# Reshaping a minibinder for a Conexibacter cyclase/dehydrase

The target is a cyclase/dehydrase from Conexibacter: MGVARAAAELRGTAAEVERRWAEPESWPAFVDGFERVVELDPAWPAVGARLVWESVPGGRGRVVEKVLRHEPGAELVTDVEDSQLSGMQRLAFASSASAALTGHVDVELELEYALAGRGPFMLLADPLFVRRALRDSLRRTLQRLGAELGG

The starting minibinder is: SLKDKIFMARLAYEGAVSFLFGDVDDDEDLADLSADELEADKAEYYPAYLAIKRILAELEAEERAQQ

A model of the two together, with the target as the first chain:
């Protein structure tokens, strides 16, 4: 089990950020490695709602997400699974008085994950390197979302 | 599968590149290290980076040969 985490202060409100996550058709603009929606439960992001999406070439292939928890204005937690990786992704918000005064929201993305493979090949996939790659992917998502909201 | 191996090797390779050659100023893992500590950490992980780089190249060559 590993944990990758990224955080950013974004221009906007928690509601604006949460709306973007509630609309997976908008994800290609900012979610790192995301190519297109394959299947979307119209109840998304209600608890139990399911999403299937396709990664860019050379990526994770098909990814299945299912909402585990949704506390509006505070967090959205999904189960995430593909052929190599299973985990739990958490989008969380913190609204400090100072961030609110400048029109900003603190956003955190966290992925708690387990790698599916075993055996000698997994000895070559250094846990530090894998964690950093996943963290950098989360950082790119937040950076791109920030650009989308700032425009 | 070969695609699964390539994905994992590429993921590890990207992480290694980020760790060894990334921008220190914006890196929470590296920003508090002295120059000596940074050099020691990079030297410790450099052989792993070279190994994964070679393995990724071999896997990608294998994939091309199957096409």
């Amino acid at each position: 089990m590993g944990v990758a985490r990224a955080a950013a202060e974004l221009r906007g409100t928690a509601a604006e950020v949460e709306r973007r996550w509630a609309e997976p058709e908008s994800w290609p603009a900012f979610v790192d490695g995301f190519e297109r929606v394959v299947e979307l439960d119209p109840a998304w992001p209600a608890v139990g709602a399911r999403l299937v999406w396709e990664s860019v070439p050379g990526g994770r292939g098909r990814v299945v997400e299912k909402v585990l928890r949704h506390e509006p204005g505070a967090e959205l937690v999904t189960d995430v699974e593909d052929s190599q990786l299973s985990g739990m992704q958490r989008l969380a918000f913190a609204s400090s008085a100072s961030a609110a005064l400048t029109g900003h929201v603190d956003v955190e993305l966290e992925l708690e994950y387990a790698l599916a493979g075993r055996g000698p090949f997994m000895l070559l996939a250094d846990p530090l390197f894998v964690r950093r790659a996943l963290r950098d992917s989360l950082r790119r998502t937040l950076q791109r979302l920030g650009a989308e909201l700032g425009g | 599968s070969l695609k699964d191996k390539i994905f994992m090797a590429r993921l590890a390779y990207e992480g290694a590149v980020s760790f060894l050659f990334g921008d220190v100023d914006d890196d929470e893992d590296l920003a508090d290290l002295s120059a000596d500590e940074l050099e020691a950490d990079k030297a410790e992980y450099y052989p792993a980076y070279l190994a994964i780089k070679r393995i990724l190249a071999e896997l990608e060559a294998e994939e091309r040969a199957q096409q």

Every structure here is predicted, and every verdict on binding comes from scoring those models, not from measurement.

## The target-facing side of helix 1

The first trial is G15->F. In the binder's first helix, G15 only grazes target residues F129, R132 and A133. The variant ranks far lower than the start, and the prediction cannot place it reliably on the target. The helix probably lies too close to the target here to admit a phenyl ring. The start remains the working design, the best so far and the base for the next swap.

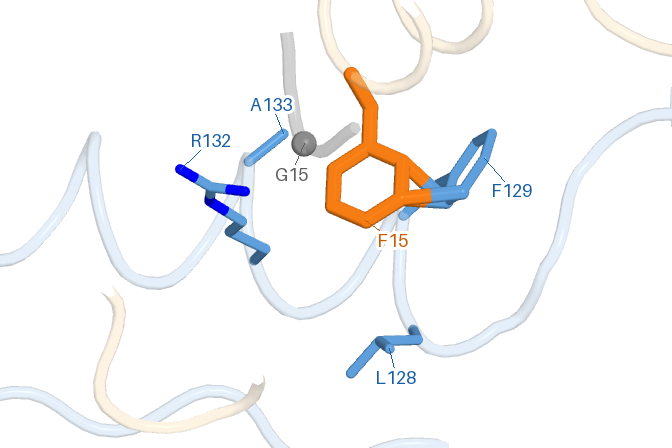
G15->F, with the old residue in gray, the new side chain in orange and target residues L128, F129, R132 and A133 in blue. Each close-up shows one of several predicted models, with close polar atoms joined by dashes; the discussion ignores those that don't recur across predictions.

One turn earlier, A12->W replaces an alanine that lightly brushes the target's A125, F129 and V130. This design is predicted to bind worse, and it too has an uncertain position on the target. Tryptophan's double ring is likely more than the space can hold.

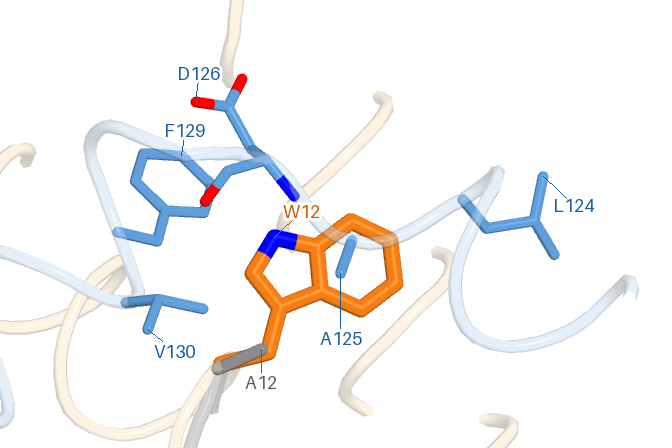
A12->W beside target residues A125, F129 and V130.

K5->Q removes the charge from a binder lysine that rests against the target's F121. The ranking hardly moves, so K5 stays. Glutamine makes the same contact, although the binder's distant D29 loses its salt bridge to target R135. F121 may simply need a stretch of side-chain carbon, which either residue supplies.

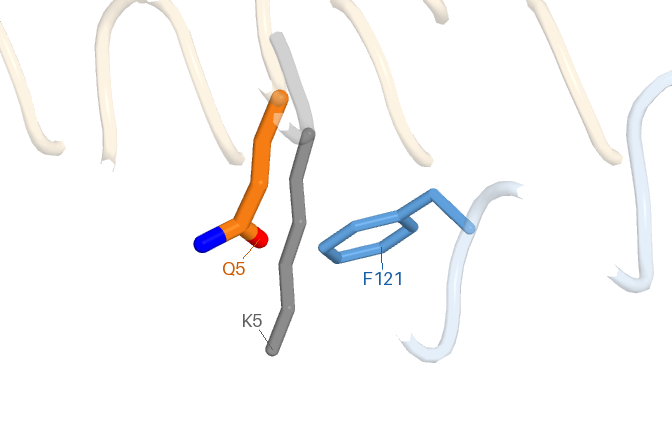
K5->Q next to the target's F121.

The double swap M8->L/F19->D alters two hydrophobic contacts: binder M8 lies against target Q84 and L115, and binder F19 against target L128, F129 and R132. By the score, the pair is far inferior, and no dependable complex emerges. Putting a carboxylate against leucine and phenylalanine is a plausible cause, but the trial cannot separate the two swaps.

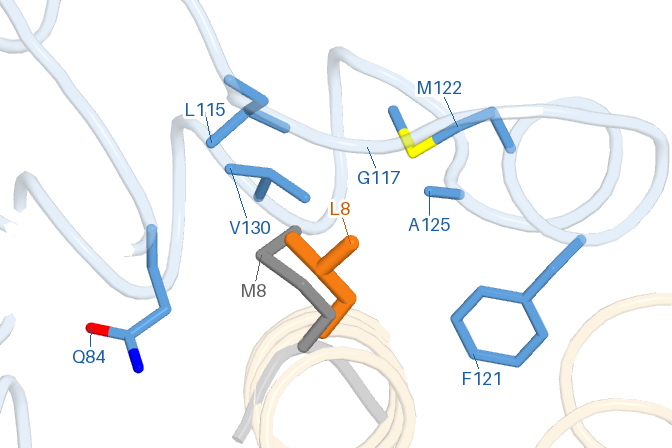
The M8->L swap among target residues Q84, L115, F121 and M122.

A12->T returns to the binder alanine that sits loosely by target A125, F129 and V130. The variant is predicted to bind far better and becomes the working design. Threonine settles against A125 and F129, suggesting that its short, branched side chain fills a gap that alanine leaves open, without the bulk of tryptophan.

Contacts also shift in the binder's loop. D23 gains a backbone hydrogen bond to target R132 and D27 a salt bridge to target R131, while D29 gives up its bridges to target R132 and R135.

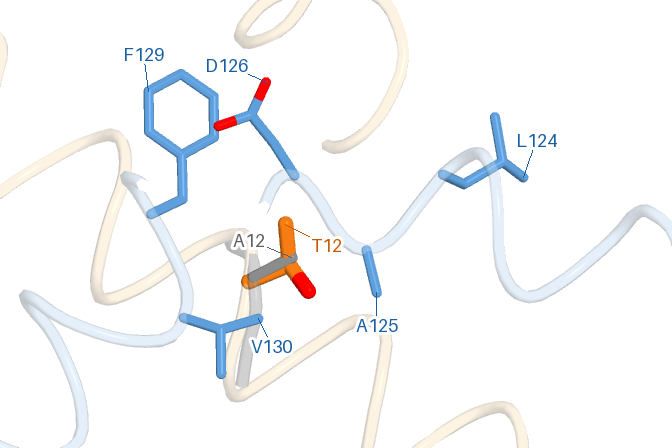
A12->T with target residues A125, D126, F129 and V130.

M8->Q puts a polar amide in place of the binder methionine that leans on target Q84 and L115. It ranks lower and is set aside. The glutamine hydrogen-bonds to the backbone of target A116 and touches target F121, but methionine's contacts go, as does the packing of binder D4 on Q84 and binder L59 on F121. A hydrogen bond seems poor compensation in this largely greasy spot.

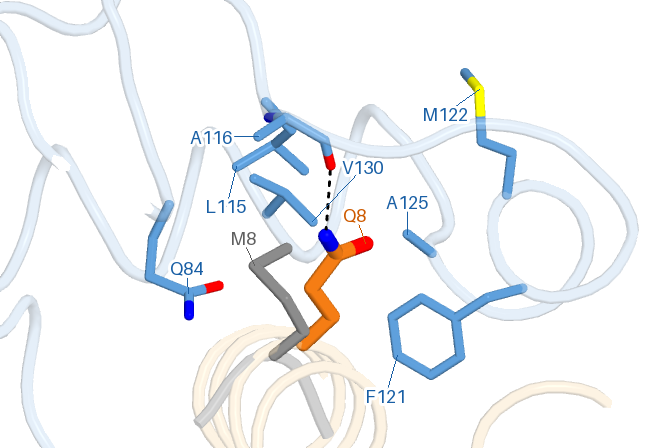
M8->Q amid target residues Q84, L115, A116 and F121.

## Helix 2 and the connecting loop

T12->M/Y45->F changes both binder helices where they meet the target's F129. T12 also contacts target A125, while Y45, on helix 2, also covers target D126 and L128. Predicted binding is far worse, with no trustworthy arrangement of the two proteins. Methionine may be too long for the site, or the tyrosine hydroxyl may matter near D126, or both.

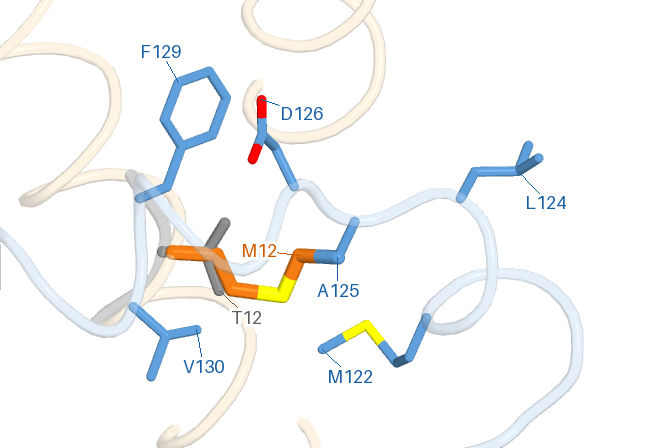
The T12->M swap near target residues A125, F129 and V130.

In the binder's loop, G22->F/D23->Y introduces two aromatic rings. G22 skims target R132, and D23 makes a backbone hydrogen bond to it. The result is inferior by the score. F22 now makes the backbone bond and Y23 scarcely reaches R132, while two salt bridges vanish: binder D27 to target R131 and binder E28 to target R5. The loop may need glycine's flexibility or aspartate's charge to fit this arginine-rich surface.

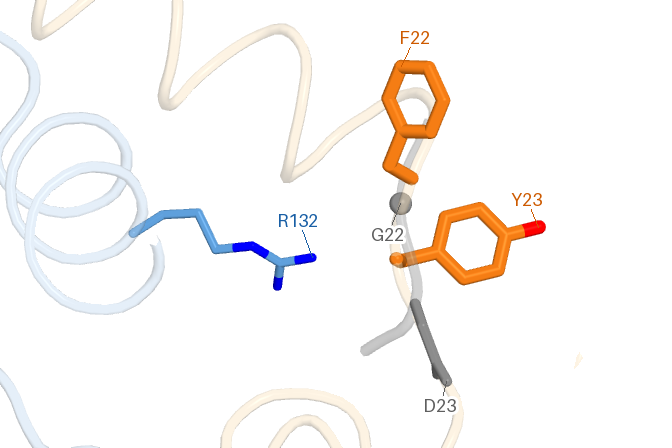
G22->F/D23->Y alongside the target's R132.

## Along the length of helix 1

F7->Y adds a hydroxyl to the binder ring that lies over target G59, R60 and Q84. It ranks about level with the working design, which keeps F7. The tyrosine contacts target R60, D82 and Q84 and hydrogen-bonds to D82. Binder R10 gains a bond to the backbone of target G58, and binder D4 moves its hydrogen bond from target Q84 to S83. The new bonds may only just repay the cost of taking polar groups out of water.

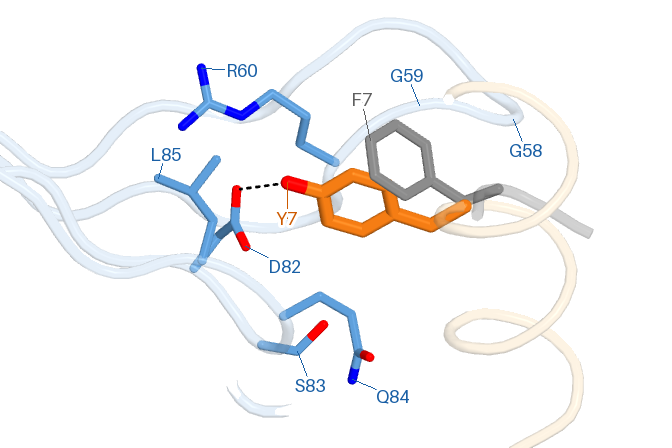
F7->Y with target residues G59, R60, D82 and Q84.

F7->D trades that same ring, with its contacts to target G59, R60 and Q84, for a short acid. This variant is predicted to bind worse. Aspartate makes only glancing contact and forms no salt bridge with R60, and binder D4 loses its hold on Q84. Since phenylalanine and tyrosine fare alike, the broad ring is probably what counts.

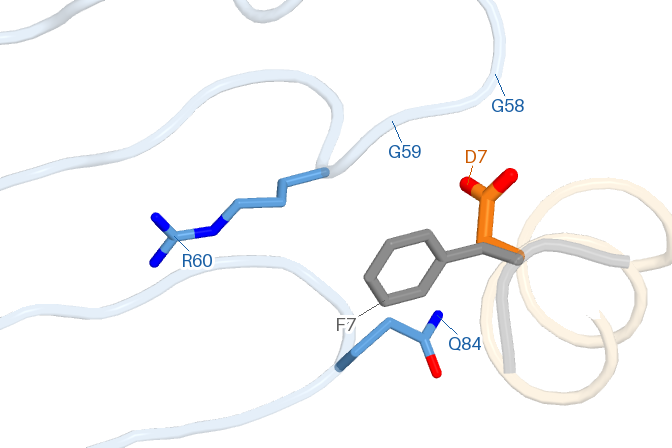
F7->D by target residues G58, G59, R60 and Q84.

Further along the helix comes S18->W. The binder's serine nestles against target R132, bonds to it through both backbone and side chain, and also hydrogen-bonds to target D136. The swap ranks far lower, leaving the binder without a credible placement. Tryptophan likely crowds the site as well as removing the hydroxyl that links those two charged residues.

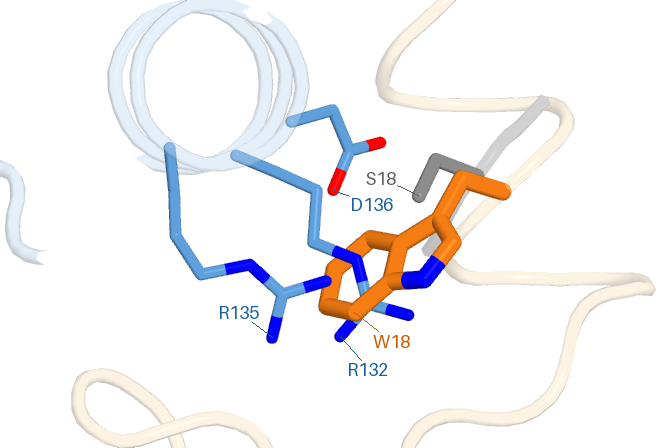
S18->W laid onto the earlier design's pose, with target residues R132, R135 and D136.

L11->I exchanges one isomer for another where the binder presses on target A133 and L134. The score marks it as far inferior. Isoleucine only brushes target F129, V130 and A133, binder T12 loses its contact with target A125, and the loop loses bonds to target R131 and R132. Shape appears decisive: isoleucine branches closer to the backbone and may not fill the space that leucine's forked tip reaches.

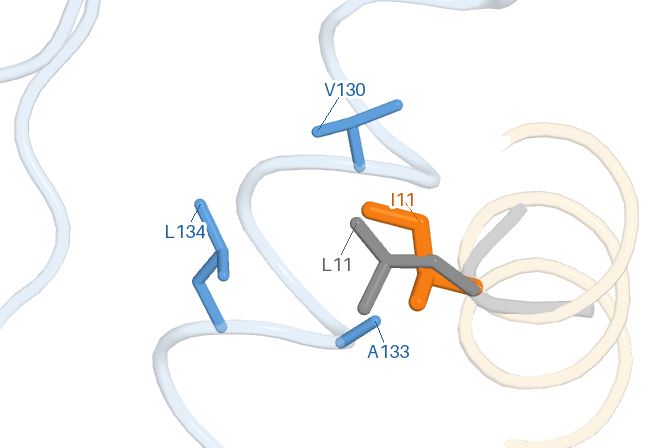
L11->I facing target residues V130, A133 and L134.

## Where the two helices meet the target

F7->Y/A48->K combines a swap on each binder helix. F7 sits on target G59, R60 and Q84, and A48 touches target F129. Together the swaps are predicted to bind better, and both enter the working design.

Y7 again hydrogen-bonds to target D82. K48 keeps the F129 contact and adds a salt bridge to target D126, a natural arrangement for a long carbon chain with a positive tip. Because F7->Y alone makes little difference, the lysine probably drives the gain, though it is not tested without the tyrosine.

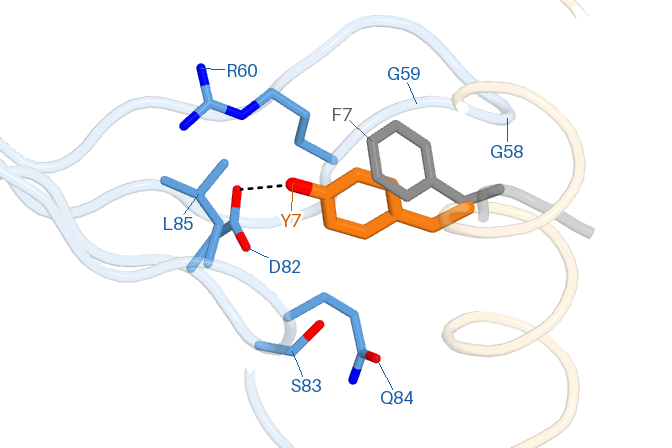
The F7->Y swap of this pair, beside target residues R60, D82, S83 and Q84.

E14->Q neutralizes a binder glutamate that forms a salt bridge with target R140. By the score, little changes, and E14 is retained. The bridge disappears, leaving glutamine in faint contact with target A133. This ion pair apparently adds little, perhaps because water competes for both charges.

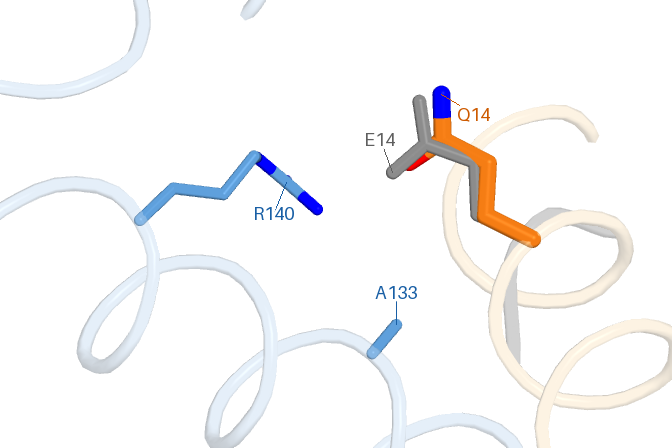
E14->Q with the target's A133 and R140.

T12->F places a ring where the binder's threonine meets target A125 and F129. The design ranks lower. Phenylalanine does find contacts, with target F121, A125 and V130, but helix 2 loses packing: binder Y45, K48 and I55 part from target L128, F129 and L124, respectively. The ring may wedge that helix away, which fits the poor showing of the other variants with a large residue at position 12.

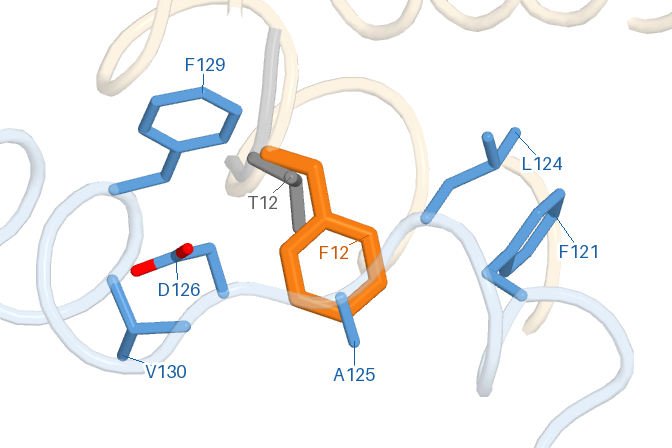
T12->F among target residues F121, A125, F129 and V130.

## Around the target's arginine patch

G15->F/S18->Q changes two binder residues beside target R132. G15 lightly touches it along with target F129 and A133, and S18 hydrogen-bonds to it and to target D136. This pair is predicted to bind far worse, and the modelled complex is too uncertain to read. G15->F is similarly damaging alone in the starting design, so it could explain the whole loss. The effect of glutamine remains unknown.

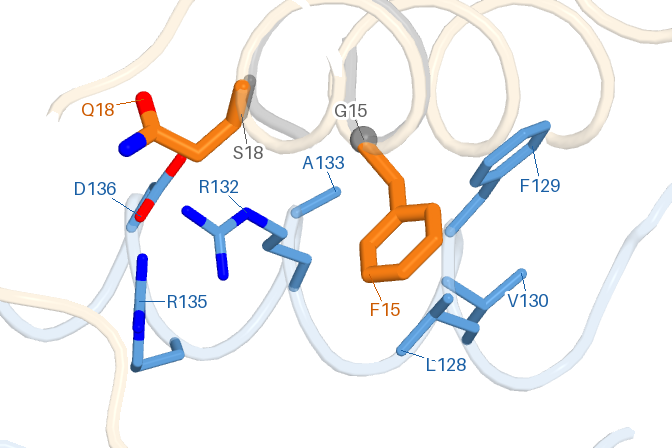
G15->F/S18->Q laid onto the earlier design's pose, with target residues F129, R132, A133 and D136.

D29->A removes a binder loop aspartate that forms a salt bridge with target R131. The variant is superior by the score and takes over as the working design. Alanine rests against R131, while binder D26 gains a salt bridge and a backbone hydrogen bond to target R135, and binder D27 now lies against R135 too. Binder F19 loses its contact with target R132. Removing one of several consecutive acids may ease repulsion within the loop and let the others take up better positions.

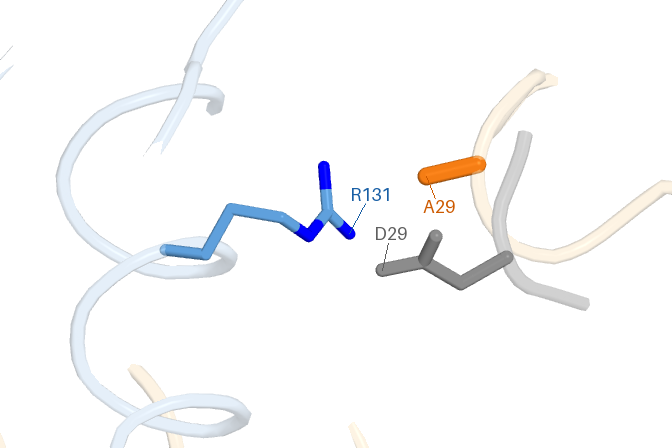
D29->A beside target R131, with the old binder laid onto the new pose.

## The interface as a whole

The best design carries F7->Y/A12->T/D29->A/A48->K. It ranks far higher than the start, and its interface is predicted with confidence.

Its sequence is: SLKDKIYMARLTYEGAVSFLFGDVDDDEALADLSADELEADKAEYYPKYLAIKRILAELEAEERAQQ

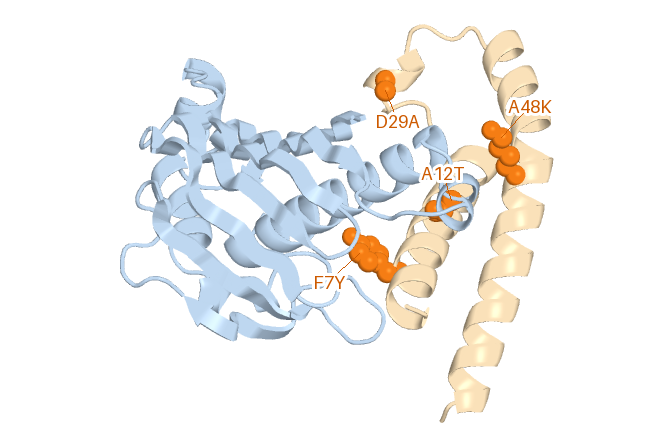
The whole final complex, with the target in pale blue, the binder in pale orange and the side chains that differ from the start as orange spheres.

Against this target, the predictions favor a closely fitted helix over the hydrophobic stretch from target F121 to L134. On the binder, that means leucine over isoleucine at 11, threonine at 12 and glycine at 15, where there seems to be little room. Position 8 does better with methionine than with polar glutamine. Binder F19, Y45, I55 and L59 cover more of this surface, though no trial isolates their contributions.

Around that core, the models favor an aromatic ring at binder position 7, over target R60 and Q84, and probably a lysine at 48 to reach target D126. A small hydroxyl side chain at binder position 18 links target R132 and D136. The target's R131, R132, R135 and R139 suit an acidic loop, with binder D26 and D27 supplying the salt bridges and alanine preferred to another acid at 29. The charges at binder positions 5 and 14 appear dispensable.

The predictions argue against an acid at binder position 7, against paired aromatic rings at 22 and 23, and most consistently against bulky side chains at 12, 15 and 18.